# Side-chain changes in a nanobody against a chalcone isomerase domain protein

The target is a bacterial chalcone isomerase domain-containing protein. The site combines a hydrophobic loop with neighboring strands and a helix bearing both nonpolar and charged residues.

Target sequence: MKNCLLYCIVLTLFFSLTGNPAQARERAGVKFEESISIEGTELTLNGLALRSERVLFMNFNIYAAGLYVLNKTQDAEAILASDTPRHLVTHFLHSRVSRKELTDAWKESFTRHNYQGEKVDQFIAFHSEEMKRGEKMIFTYIPGKGTTVTMKGKVCGTIPGKDFADALFSIYIGNNAGLPRIRDGLLGR

Starting nanobody: QVQLVESGGGLVQAGGSLKVSCAASGRLSERSSLAWFRQAPGKEREFVSGIFPGGELFYADSVKGRFTISRDNTKNTVSLQMDSLKPEDTAVYYCAAEDIKNLLAPGPERNVYWGQGTQVTVSS

Every binding outcome here, like every structure, comes from prediction rather than measurement. Numbering runs sequentially along each chain, without an antibody scheme. Each variant is made from, and compared with, the best design so far, called the reference.

Initially, binder Phe37, Phe47, Phe52 and Phe58 gather around the target's hydrophobic stretch from Val55 to Phe60. In CDR3, binder Leu103 lies against target Phe60, Ile62 and His94, while binder Arg110 forms a salt bridge with target Glu53.

## S33Y/L34W/E98I/V112I

Against the reference, this variant roughly ties on predicted affinity. Binder Ile98 still contacts target Val55 and Leu56 but cannot make glutamate's hydrogen bond to the Leu56 backbone. Binder Tyr33 may compensate, bonding to the target Val55 backbone and resting against Met58 and Phe60. Binder Trp34 and Ile112 make little or no contact. The starting design remains the reference.

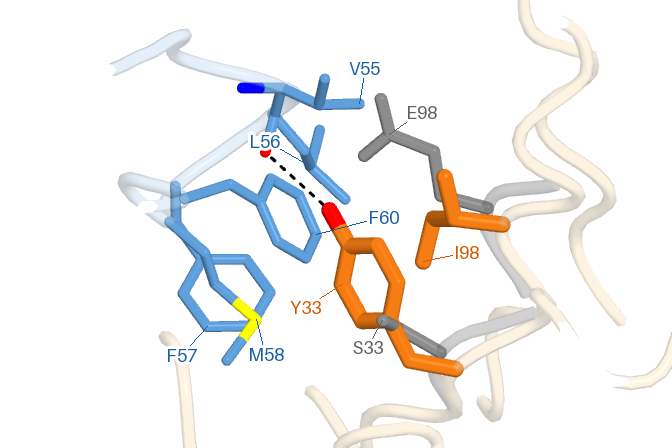
S33Y and E98I near target Val55, Leu56, Met58 and Phe60, with old side chains gray, new ones orange and target residues blue. Each close-up shows one of several predicted models, with close polar atoms joined by dashes; the description keeps to bonds found in a majority of the models.

## E98M

With E98M, predicted binding comes out weaker than for the reference. Binder Glu98 hydrogen-bonds to the backbone of target Leu56, and losing that bond with nothing to compensate may be the cost. The variant cannot be placed reliably, so its contacts are unknown. Glu98 stays.

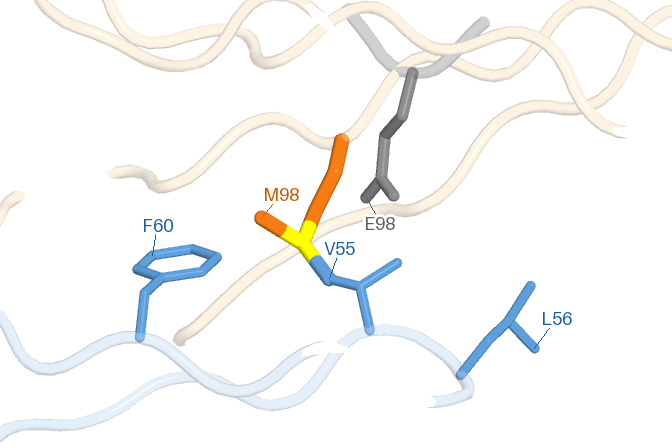
E98M beside target Val55, Leu56 and Phe60.

## L104T

For binding to the target, L104T is predicted to be highly detrimental. Binder Leu104 sits among target Val97, Leu102 and Ala105, a nonpolar patch by the helix. Threonine is shorter and polar, so it probably covers this patch poorly, although no dependable pose is available to show it. Leucine is retained.

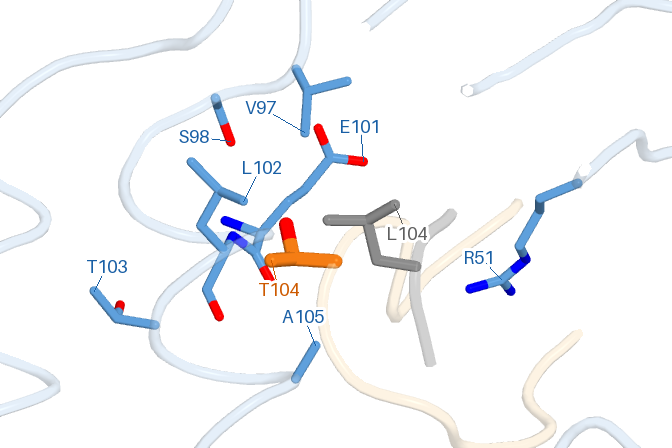
L104T overlaid on the earlier pose, near target Val97, Leu102 and Ala105.

## F58K

In terms of modelled binding, F58K is a large improvement over the reference. In CDR2, binder Phe58 contacts target Met58, whereas Lys58 reaches both Met58 and Phe60. Lysine can lay its hydrocarbon stem along nonpolar groups while leaving its charge in water, which may suit this position. Nearby, binder Phe52 and Pro53 gain contacts with target Leu56 and Val55, and binder Glu56 hydrogen-bonds to target His94, although binder Ala35 and Phe37 release target Leu56. This variant becomes the reference.

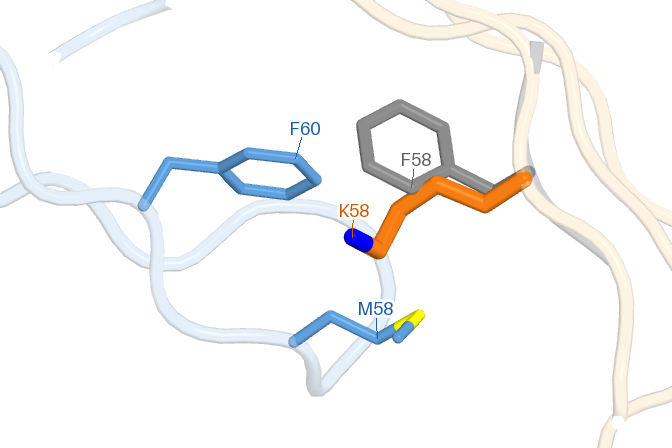
F58K beside target Met58 and Phe60.

## P53G/G54A/I100L/L104F

Against the reference, this variant loses heavily on computed affinity. Binder Gly53 gives up proline's contact with target Val55, and binder Leu100 only grazes that residue. Binder Ala54 adds packing against target Arg96, and binder Phe104 keeps leucine's partners while reaching target Phe92. A looser hold on Val55 may outweigh these additions, but no single change can be blamed. None is kept.

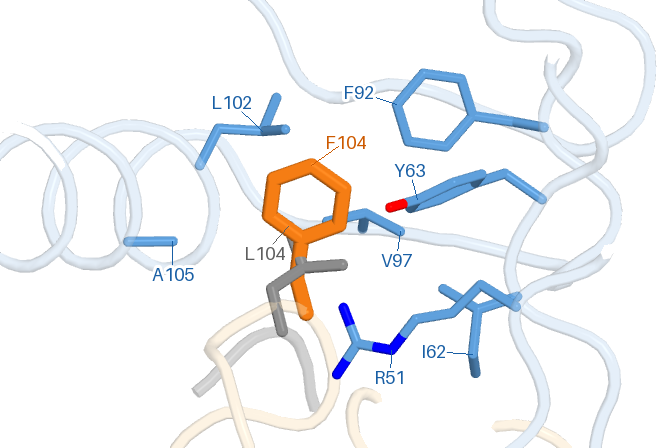
L104F among target Tyr63, Phe92, Val97, Leu102 and Ala105.

## L103I

With L103I, binding is expected to be stronger than for the reference. Binder residue 103 keeps its contacts with target Glu53 and Ile62 and its backbone hydrogen bond to target Glu101, but trades target His94 for Val97. Isoleucine branches closer to the backbone, a shape that may fit these nonpolar neighbors better. Ile103 joins Lys58 in the reference.

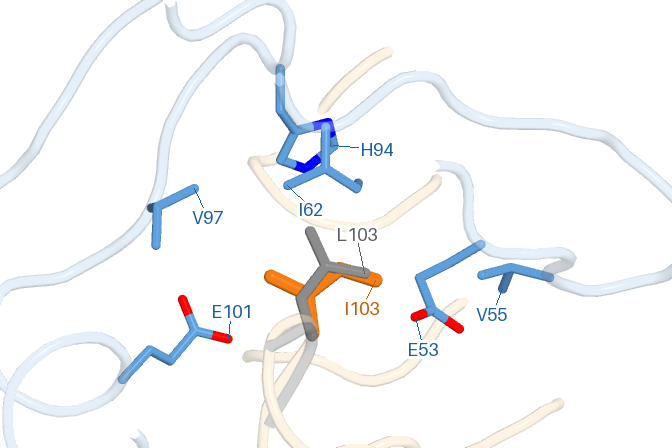
L103I near target Glu53, Ile62, His94 and Val97.

## P53Y/E98F/N102H/V112M

For predicted binding, this combination is severely detrimental. In the reference, binder Pro53 rests on target Val55, binder Glu98 and Asn102 bond to the backbones of target Leu56 and Glu101, and binder Val112 contacts target Leu56 and Phe57. All the replacements are larger and may crowd the interface, but the pose is too uncertain to tell. The reference stands.

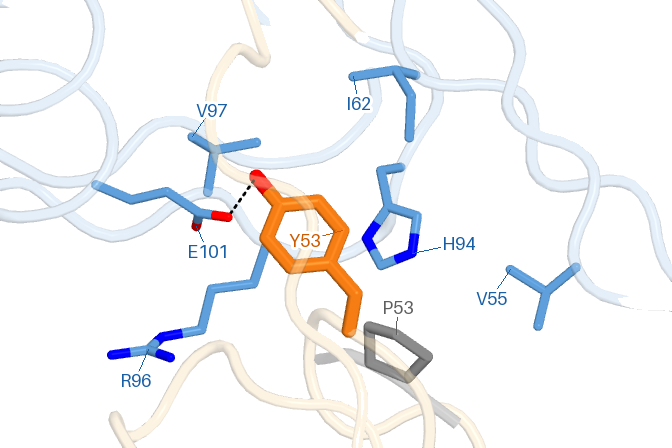
P53Y near target Val55, His94 and Arg96.

## A96Y

In terms of computed binding, A96Y is a long step backward. Binder Ala96, at the base of CDR3, only brushes target Leu56. Tyrosine makes fuller contact, but the nanobody shifts: binder Phe37, Phe47 and Pro53 lose target Phe57, Met58 and Val55, respectively, and other contacts form. The ring seems too bulky for the original arrangement, and alanine stays.

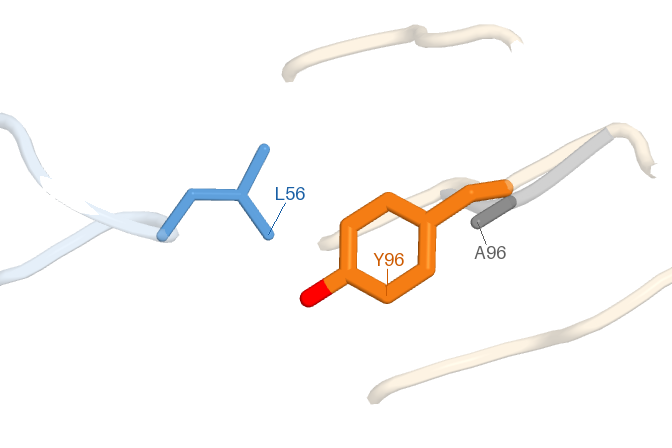
A96Y beside target Leu56.

## S33A

Against the reference, S33A loses on predicted affinity. In CDR1, both binder Ser33 and its alanine replacement touch target Leu56. Elsewhere, binder Phe37 leaves target Phe57 while CDR3 gains backbone hydrogen bonds to target Arg51. These contacts do not clearly explain the loss. Serine is retained.

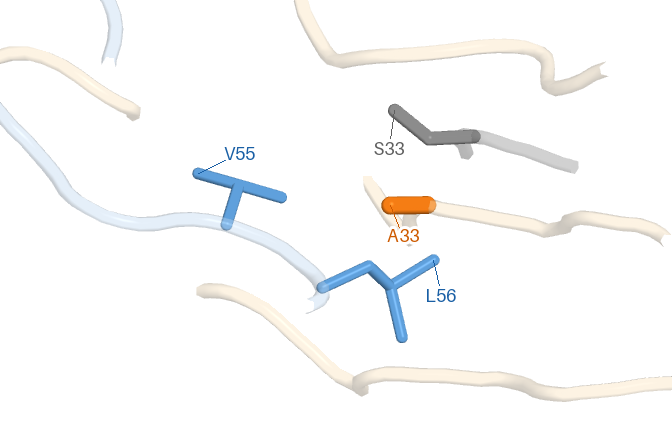
S33A beside target Val55 and Leu56.

## G55D/I100V/A105L/G107S

With these changes, modelled binding comes out stronger than for the reference. Where binder Ala105 hardly reaches the target, Leu105 lies against target Ala105 and Glu108 on the helix and bonds through its backbone to target Arg51. Binder Val100 preserves the contact with target Val55, while binder Asp55 and Ser107 just reach target Arg96 and Glu53. Better coverage of the helix is a plausible reason, although A105L is not tested alone. All four changes enter the reference.

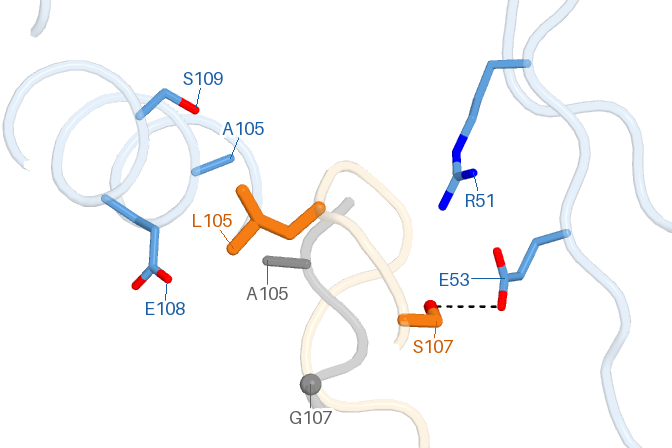
A105L and G107S near target Arg51, Glu53, Ala105 and Glu108.

## E56H/A97L/P106I/S107T

For binding to the target, this set is predicted to be strongly detrimental. Binder His56 loses glutamate's hydrogen bond to target Ser95. Binder Ile106 gains target Glu108 and Arg112 but drops proline's contact with Leu179, and binder Leu97 and Thr107 make only glancing contacts. Binder Pro53 and Val100 also lose their packing against target Val55, suggesting a disturbance beyond the changed positions. The set is discarded.

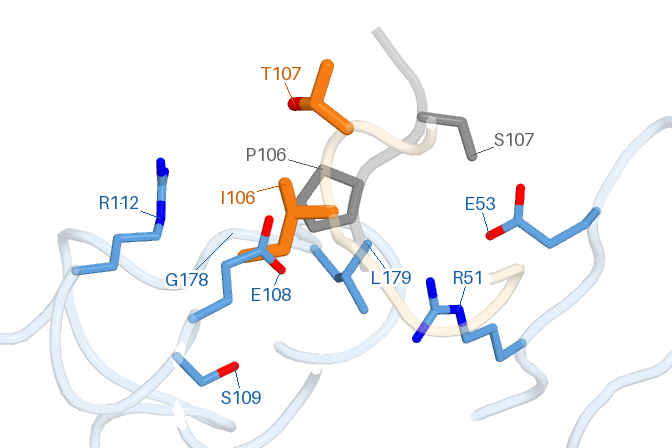
P106I and S107T near target Glu108, Arg112, Gly178 and Leu179.

## I103N

In terms of expected binding, I103N is a major step backward. Binder Asn103 keeps the backbone hydrogen bond to target Arg51 but loses isoleucine's packing against target Ile62 and His94. Since leucine and isoleucine both pack here, the position appears to need a hydrophobic side chain. Ile103 stays.

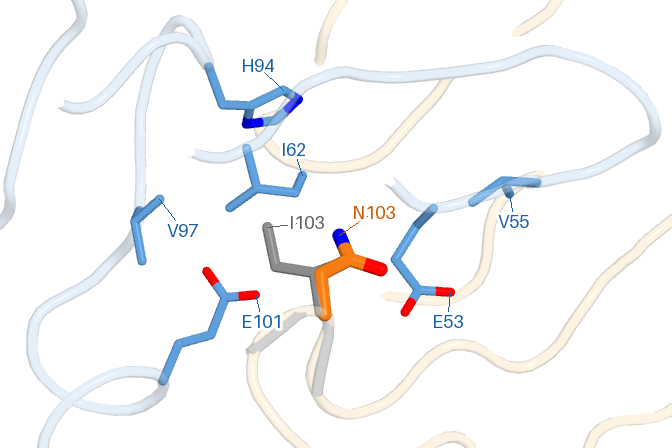
I103N near target Ile62, His94 and Val97.

## S33I/E98M/L104I/S107N

Against the reference, this variant loses by a wide margin on predicted affinity. Binder Ile33 gains packing against target Val55, Leu56 and Phe60, but binder Phe52 and Pro53 lose Val55. Binder Met98 lacks the hydrogen bond to target Leu56, binder Ile104 loses target Leu102 and Ala105 while gaining Glu101, and binder Asn107 has no stable partner. E98M is unfavorable alone in the starting design, so it may contribute here too. The reference is unchanged.

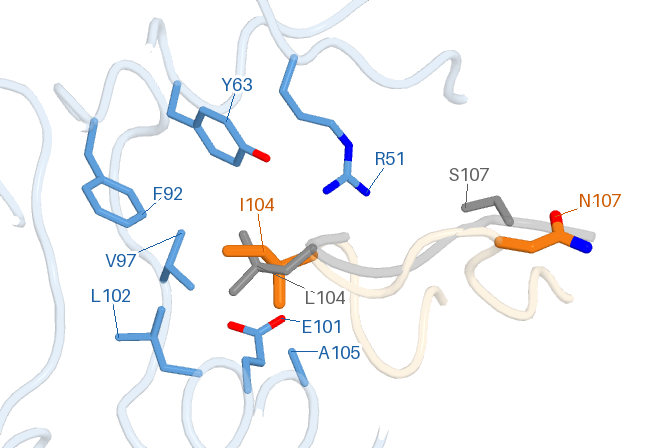
L104I and S107N with target Tyr63, Val97, Glu101, Leu102 and Ala105.

## V112I

With V112I, computed binding is about equal to that of the reference. Either binder side chain contacts target Phe57, so the extra carbon seems tolerated without adding much. Valine stays.

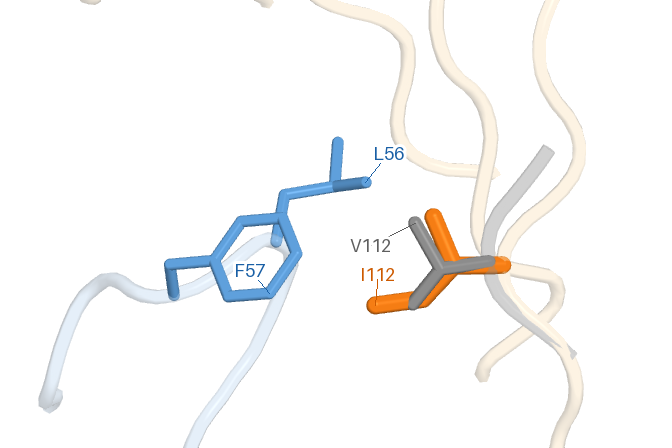
V112I beside target Leu56 and Phe57.

## K101T

For predicted binding, K101T is essentially neutral. Binder Lys101 has no lasting target contact, and threonine merely skims target Glu101, consistent with a position peripheral to the interface. The change is not kept.

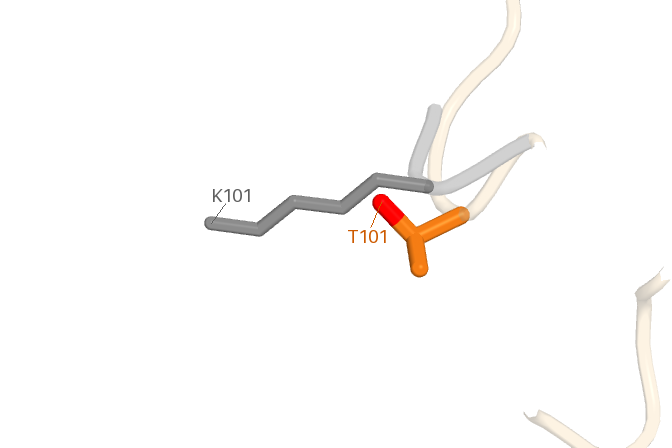
K101T, with no target residue close enough to be drawn.

## The resulting design

The best design overall carries G55D/F58K/I100V/L103I/A105L/G107S. It is predicted to bind far better than the starting nanobody, with a confidently modelled interface.

Final sequence: QVQLVESGGGLVQAGGSLKVSCAASGRLSERSSLAWFRQAPGKEREFVSGIFPGDELKYADSVKGRFTISRDNTKNTVSLQMDSLKPEDTAVYYCAAEDVKNILLPSPERNVYWGQGTQVTVSS

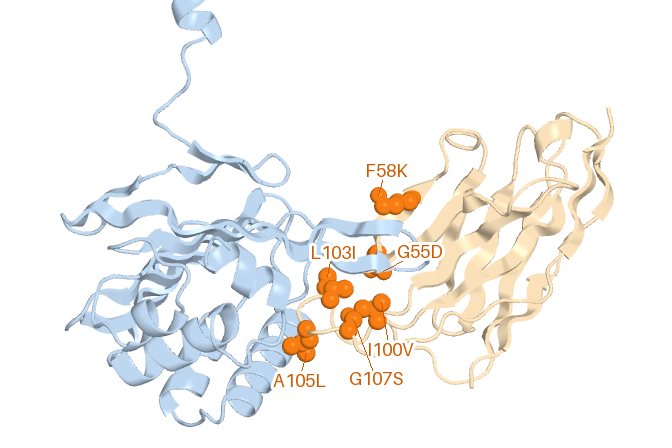
The final complex, with the target pale blue, the binder pale orange and side chains that differ from the start as orange spheres.

## What this target wants from a binder

The predictions favor an aliphatic run in CDR3: binder Ile103 against target Ile62 and His94, and binder Leu104 against target Tyr63, Val97, Leu102 and Ala105. Binder Leu105 extends the run along the helix, though its benefit is seen only alongside other changes.

Around the target's hydrophobic stretch, they favor lysine over phenylalanine at binder position 58, with binder Phe37, Phe47, Phe52, Pro53 and Val100 supplying nonpolar cover. Valine and isoleucine serve about equally at binder position 112. Polar links complete the interface, including binder Glu98 to the target Leu56 backbone and salt bridges from binder Arg31 and Arg110 to target Glu101 and Glu53.

In the binder, the predictions disfavor small polar residues at 103 or 104, a bulky ring at 96, alanine at 33, and uncompensated loss of the Glu98 hydrogen bond. Variants that pull position 53 away from target Val55 also fare poorly, even when they add contacts elsewhere.